A tyrosine in a helix near the N-terminus stood out among the aliphatic and acidic side chains of the binding site. The target was an antitoxin Xre/MbcA/ParS toxin-binding domain-containing protein from Castellaniella, and the binder was a nanobody, numbered here sequentially along its chain. Every structure and every effect on binding came from computation, and none was measured.

Target sequence: MNEYMALESVDIIDVVRMGVPALAIDDLARGMGVPSARLITWMGWPVAAIERKIRARSALSKAAGGQVFLLIQLISQIQQMVNESGNPDGFDAAAWLGNWLTELNPALGCVSPGEYMDTAAGFSLLSDTLARMQSGAYV

Starting nanobody: EVQLVESGGGLVQTGGSLRLSCTASGSYSFFFKMGWYRQVPGTQYELVAGIRLSGNTKYEDSVKGRFTISRDNAKNTLYLQMNSLKPEDTGMYYCAGKPLLGREDSWGQGTQVTVSS

Predicted complex (target, then binder):
């Protein structure tokens, strides 16, 4: 009976076409436990320009909105990984990711994973890295 | 975490009007879409009205033309204007939303609407 609330392709298209509200950056940063300026810098965006869009309550560009969607997908991937472990109680995927993005990672050449969020290829690398962490128990 | 809180329910005579409000708060307050649901006793929740981020709306047939869903993004508030109320509209009304960020749909605690003859 929650059929209307199920995420559909048209809902994603709505976000792409209408533009992700710039205010979502503050929301994401808060949920991830990182400063908004840090998140903006990781995404490769000029901090002053994004802060201006936040104050104006305007939408991000389509390209920047696409990067926000990639970040949301990464958070969803982590949540799904924990759901599959059978004990998601009390787990905060956004907060976990914020910490993980900040810490130096030897598997990534000892840089913080957040440094890769400026490109779609970088997001793919982060997604693959996280997937390997889950599946490493089967090596 | 997102919290949804409904208000505006109550007792009203047939033909009367009520305006339901639902305020979103918490860390993740942006939604792909939101809606009002009502519970028919002994059955599942049914969608009364929904609104997508685009502003596109959907109404259950029995309320079409009488109910209007709207959203004020600046206040993070969802509304349901209910006009020409009938006894059949009696039920517990819930606000729900599909958050942009998060794993589960968000649901409020519900507000009672009772329409007397």
């Amino acid at each position: 009976m929650n059929e209307y609330m199920a995420l559909e392709s048209v809902d994603i298209i709505d976000v792409v076409r209408m533009g992700v509200p710039a205010l979502a950056i503050d929301d994401l940063a808060r949920g991830m436990g990182v400063p908004s300026a840090r998140l903006i810098t990781w995404m490769g965006w000029p901090v002053a320009a994004i802060e201006r869009k936040i104050r104006a309550r305007s939408a991000l560009s389509k390209a920047a909105g696409g990067q926000v969607f990639l970040l949301i997908q990464l958070i969803s991937q982590i949540q799904q990984m924990v759901n599959e472990s059978g004990n998601p109680d009390g787990f905060d995927a956004a907060a976990w990711l914020g910490n993980w993005l900040t810490e130096l990672n030897p598997a990534l050449g000892c840089v913080s994973p957040g440094e890769y969020m400026d490109t779609a290829a970088g997001f793919s690398l982060l997604s693959d890295t996280l997937a390997r962490m889950q599946s490493g128990a089967y090596v | 975490e997102v919290q949804l809180v409904e208000s505006g329910g109550g007792l009203v005579q047939t033909g009367g009007s009520l305006r339901l409000s639902c305020t979103a708060s918490g860390s993740y307050s942006f939604f792909f879409k939101m809606g009002w649901y009502r519970q028919v006793p002994g059955t599942q929740y049914e969608l009364v009205a929904g609104i997508r981020l685009s502003g596109n709306t959907k109404y259950e047939d029995s309320v079409k033309g009488r109910f209007t869903i709207s959203r004020d993004n600046a206040k993070n508030t969802l509304y349901l204007q209910m006009n020409s109320l009938k006894p059949e509209d009696t039920g517990m009304y819930y606000c729900a939303g599909k958050p942009l960020l998060g794993r589960e749909d968000s649901w409020g605690q519900g507000t009672q609407v009772t329409v007397s003859s």

Each candidate was made from the incumbent, the best design up to that point, and judged against it.

The first candidate paired Y28L with F32P in CDR1, and here predicted binding held steady. Tyr28 had grazed the target's Asp27, while leucine found no lasting partner. Pro32 covered the same target residues as the phenylalanine: Leu7, Asp11 and Val15. Elsewhere, the binder's Arg52 traded its salt bridge with target Asp14 for one with Glu8, so the contacts shifted without a net gain.

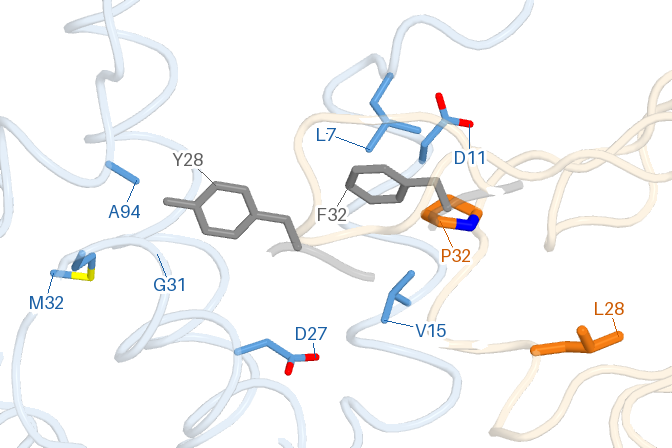
Y28L and F32P near target Leu7, Asp11, Val15 and Asp27, with old side chains in gray, new ones in orange and target residues in blue. Dashes in these pictures mark polar contacts in a single prediction; some don't hold up in repeat predictions, and the text doesn't count them.

G50D in CDR2, compared with the incumbent, was predicted to reduce affinity. Gly50 had lain at the edge of the target's Tyr4, and with aspartate there the complex could not be modelled reliably. The new side chain may have forced both bulk and charge against the aromatic ring.

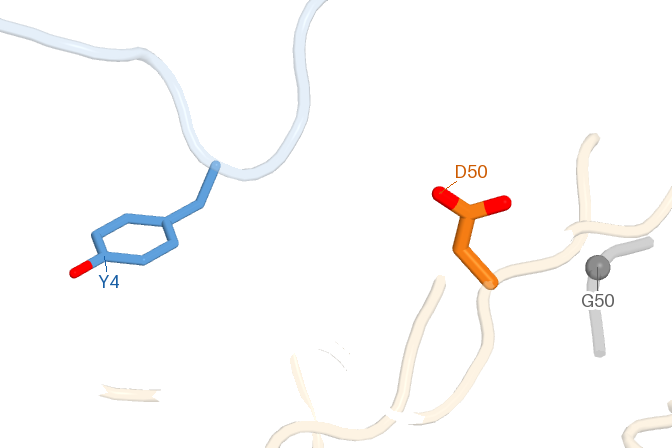
G50D with target Tyr4.

Should the binder carry G50Q, the prediction ran, its affinity would fall. Glutamine put a neutral side chain beside target Tyr4, yet the binding arrangement was again uncertain. Charge alone was therefore unlikely to explain the aspartate result.

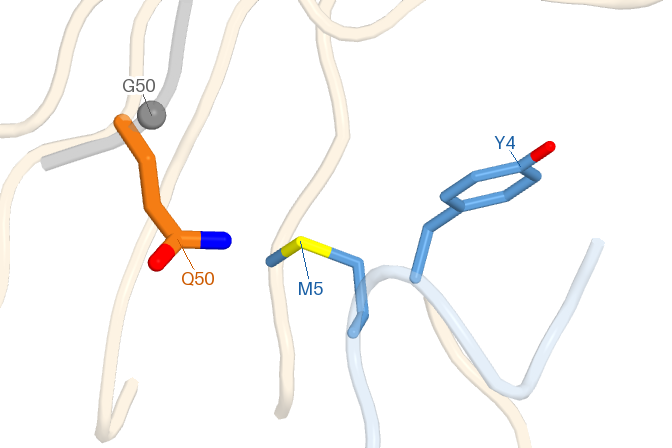
G50Q with target Tyr4 and Met5.

Y28L by itself: no appreciable change in predicted binding. The faint touch on target Asp27 disappeared, while the binder's Phe32 picked up a contact with target Ile12. In this setting the tyrosine seemed to contribute little.

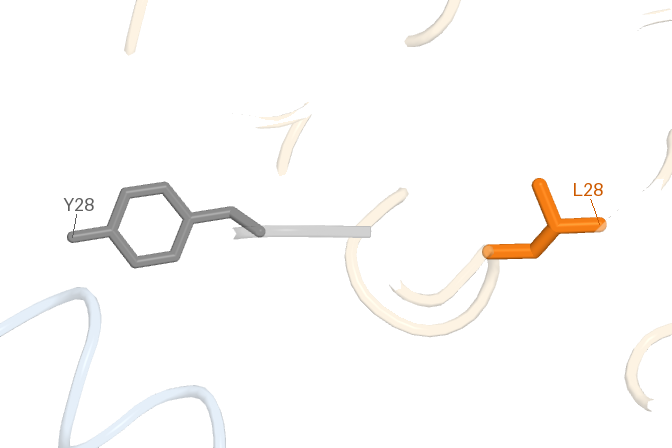
Y28L, with the old binder laid onto the new pose and no target residue close enough to be drawn.

Here G50F lowered predicted binding. A phenyl ring might in principle stack against the target's Tyr4, but no dependable complex emerged. A nonpolar side chain did not rescue the position, which pointed toward a shortage of room.

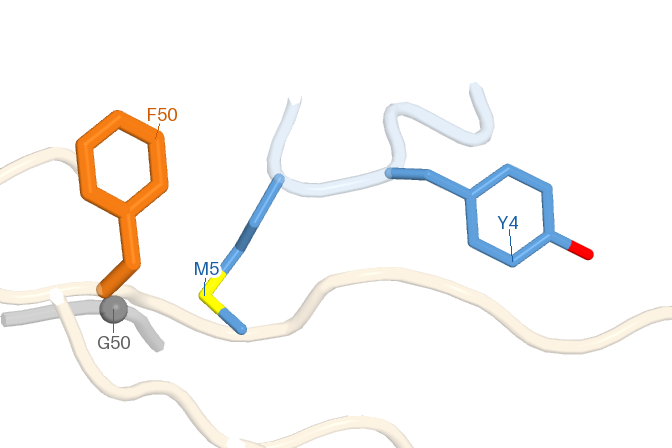
G50F with target Tyr4 and Met5.

Y28M with K33S, both in CDR1, was predicted to reduce affinity relative to the incumbent, and the binder's placement became uncertain. Tyr28 had been peripheral, whereas Lys33 had formed a salt bridge with target Asp11, hydrogen-bonded to the backbone of Tyr4 and Ala6, and rested against Tyr4 and Met5. Serine is too short and lacks the charge to do all this. That made K33S the likelier cause, although the two replacements were not separated.

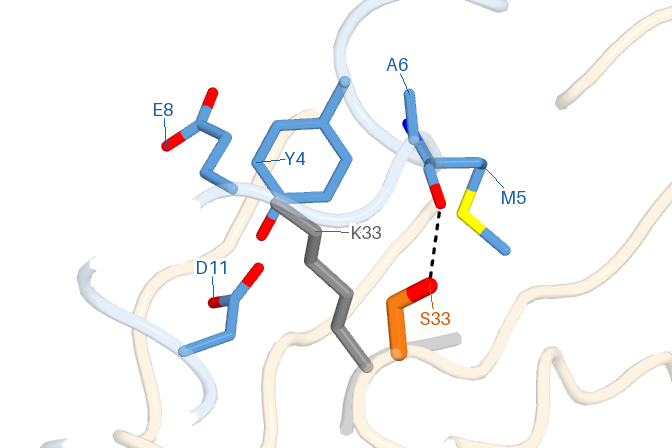
K33S with target Tyr4, Met5, Ala6, Glu8 and Asp11.

With R52K in CDR2 and R103K in CDR3, the binder's affinity was expected to hold steady. Arg52 had bridged the target's Asp11 and Asp14 and leaned on Val10, while lysine kept only the Asp11 bridge. Lys103 reached target Gln79, where the arginine had made no stable contact. Both replacements conserved positive charge, and the incumbent stayed.

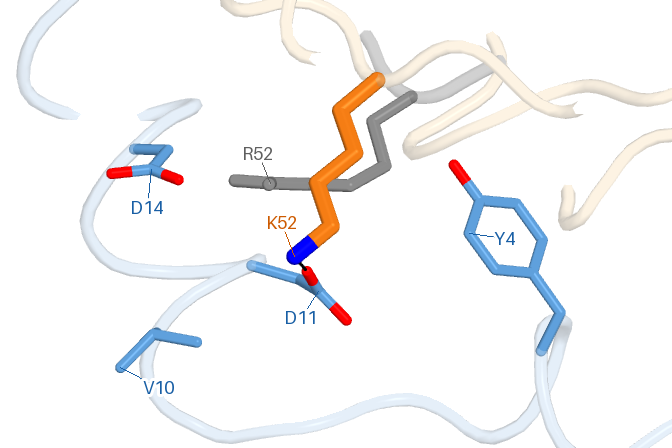
R52K with target Tyr4, Val10, Asp11 and Asp14.

G50S: a worse binder, by prediction. Even this small side chain beside target Tyr4 left the complex poorly defined. Since acidic, amide, aromatic and small polar residues had all fared worse, the position probably needed either the space glycine leaves or the backbone shape it permits.

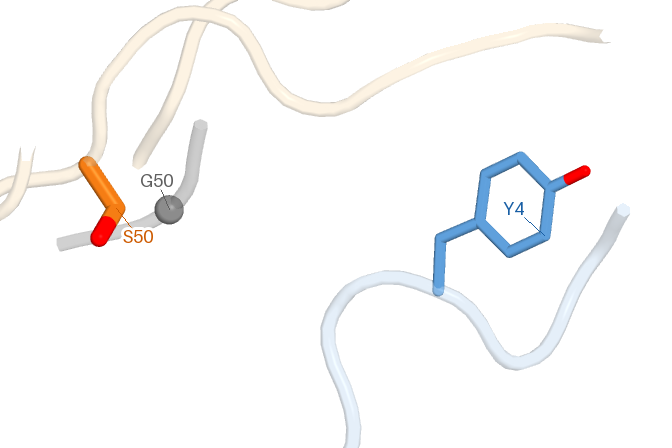
G50S with target Tyr4.

Here R52K alone kept predicted binding steady. Lysine again held the salt bridge to target Asp11 and gave up Val10 and Asp14. The earlier pair had thus not needed R103K to compensate, and a positive charge reaching Asp11 appeared sufficient at binder position 52.

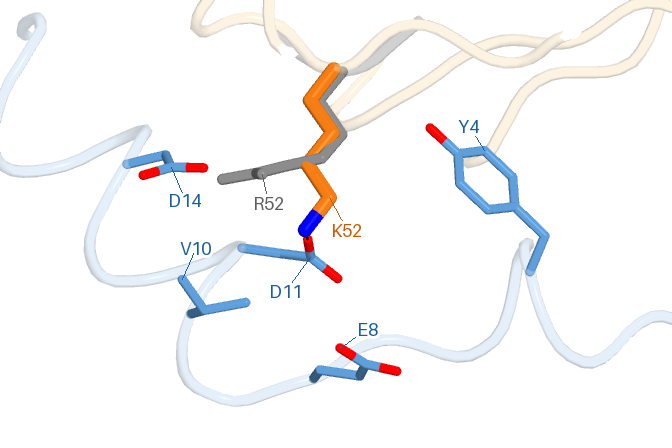
R52K with target Tyr4, Glu8, Val10, Asp11 and Asp14.

G35S, at the end of CDR1, was predicted to preserve the incumbent's affinity. Gly35 had only skirted the target's Met5, and serine settled against Tyr4. This glycine, unlike Gly50, could accept a small side chain, but the extra contact brought no clear advantage and was not carried forward.

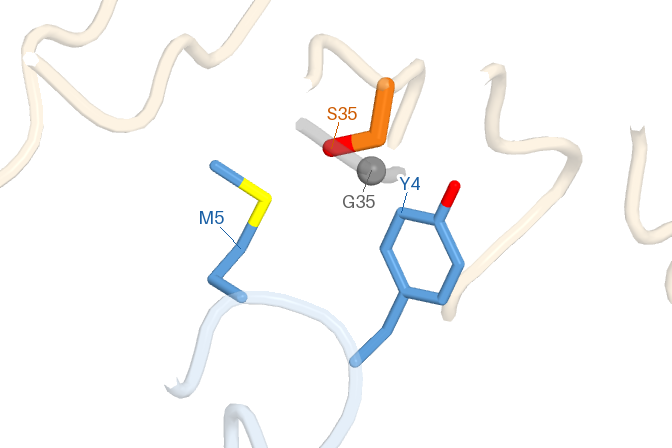
G35S with target Tyr4 and Met5.

Should the binder carry F32P alone, its modelled affinity would rise, and this candidate became the incumbent. Proline kept the nonpolar contacts with target Leu7 and Val15 but lost the one with Asp11, and the binder's Ser54 left target Asp14. Meanwhile the binder's Tyr28 moved into firm contact with target Asp27 and formed hydrogen bonds to it. Proline restricts the backbone, so it may have shaped CDR1 to present that tyrosine. This would also explain why F32P had brought no gain when paired with Y28L.

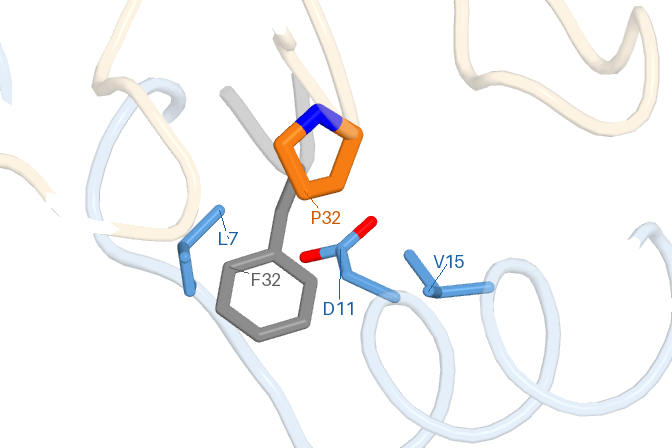
F32P with target Leu7, Asp11 and Val15.

F30I in CDR1 with L53Y in CDR2: a better predicted binder, and the new incumbent. Ile30 retained the phenylalanine's contacts with target Val15 and Pro21 and added Ala24. Tyr53 lay on target Asp14, Val15 and Met18, as leucine had, but offered them a broad ring. The binder's Ser54 regained target Asp14, and Tyr28 shifted from target Asp27 to Leu23 and Arg30. A closer fit over this largely nonpolar patch was plausible, though neither replacement could be credited separately.

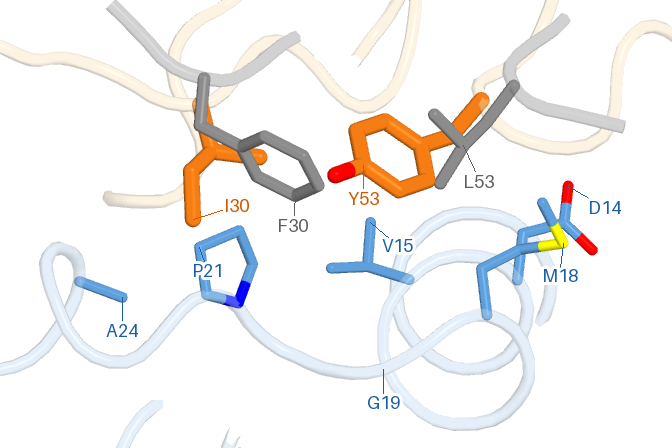
F30I and L53Y with target Asp14, Val15, Met18, Pro21 and Ala24.

Here M34W in CDR1 raised predicted binding, and it too was carried forward. Direct contact did not explain the gain: methionine had brushed target Tyr4 and Met5, and tryptophan merely brushed Tyr4. Along the loop, the binder's Ser27 gained a hydrogen bond to target Arg30, Tyr28 returned to target Asp27, and Ile30 let go of target Val15. Position 34 usually faces a nanobody's core, so the larger ring may have repositioned CDR1 from beneath.

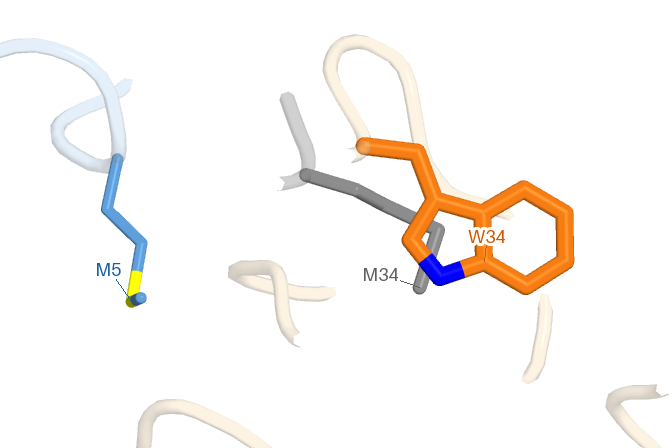
M34W with target Met5.

Y28M with Y53F, compared with the incumbent, was predicted to reduce affinity sharply. Met28 kept the contact and backbone hydrogen bond with target Asp27 but lost the tyrosine's hold on Arg30 and the Gly31 backbone. Phe53 stayed on target Val15 and Met18 but lost Pro21 and a backbone hydrogen bond to Asp14. The binder's Arg52 and Ser54 also lost their links to that aspartate. Both CDR1 and CDR2 thus seemed to loosen, and the decline could not be assigned to either tyrosine alone.

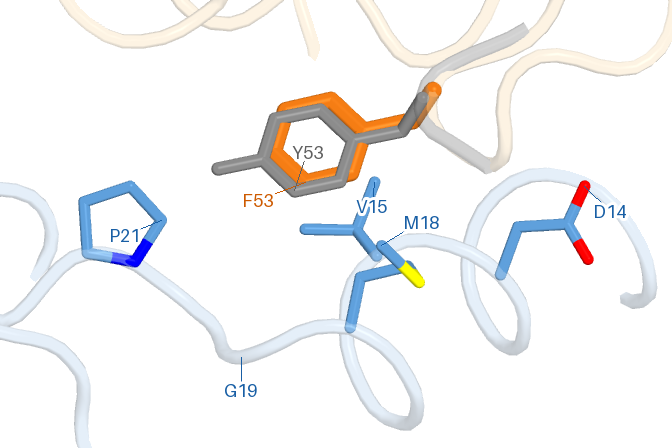
Y53F with target Asp14, Val15, Met18, Gly19 and Pro21.

Should the binder carry Y53E together with P99A in CDR3, its affinity was expected to fall steeply. Glu53 still lay on target Val15 and Met18 but lost Pro21 and the backbone hydrogen bond to Asp14, and the binder's Tyr28 slipped from target Arg30 and Gly31. A carboxylate beside an aspartate and nonpolar side chains was probably a poor match. Ala99, like the proline, hardly reached target Leu7, but it may have made CDR3 more flexible, so either replacement could have contributed.

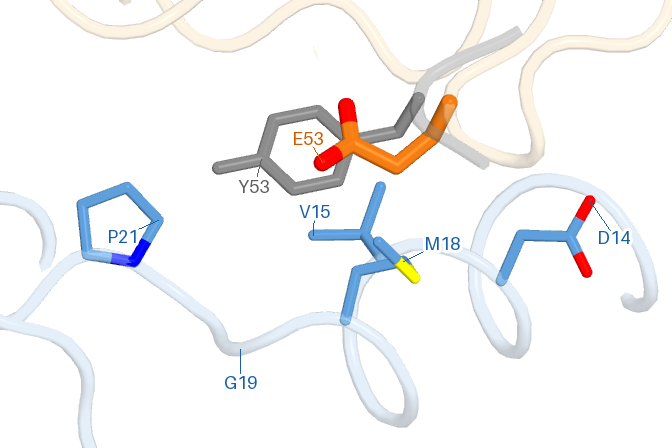
Y53E with target Asp14, Val15, Met18, Gly19 and Pro21.

The best design overall carried F30I, F32P, M34W and L53Y. It was predicted to bind far better than the starting nanobody, with a confidently modelled interface.

Final nanobody: EVQLVESGGGLVQTGGSLRLSCTASGSYSIFPKWGWYRQVPGTQYELVAGIRYSGNTKYEDSVKGRFTISRDNAKNTLYLQMNSLKPEDTGMYYCAGKPLLGREDSWGQGTQVTVSS

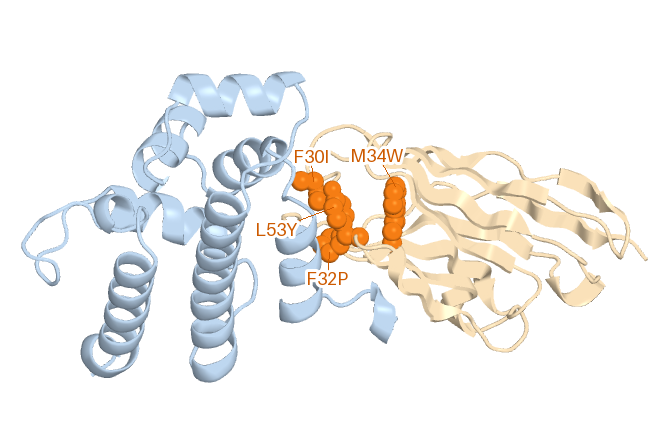
The whole final complex, with the target in pale blue, the binder in pale orange and the side chains that differ from the start as orange spheres.

Around the target's Tyr4 and Met5, the predictions favored keeping glycine at binder position 50, amid contacts from the binder's Tyr37, Leu47, Lys58 and Trp107. The target's Asp11 was met by positive charge from Lys33 and from position 52, where arginine and lysine served about equally. Its nonpolar stretch from Leu7 through Val15 and Met18 to Pro21 and Ala24 suited the binder's Pro32 and the pairing of Ile30 with Tyr53, with Trp34 apparently supporting CDR1 indirectly. In that setting, the binder's Tyr28 engaged target Asp27, Arg30 and Gly31, and Ser54 hydrogen-bonded to target Asp14. In CDR3, Leu100 and Leu101 covered target Ile72, although neither was varied.

The predictions disfavored every side chain tried at binder position 50. They also disfavored the paired replacements that removed Lys33 or Tyr53, including the one that placed an acid beside the target's Asp14. What they favored was a binder that left room for the target's Tyr4, answered Asp11 with positive charge, and laid well-shaped nonpolar and aromatic side chains over the neighboring surface.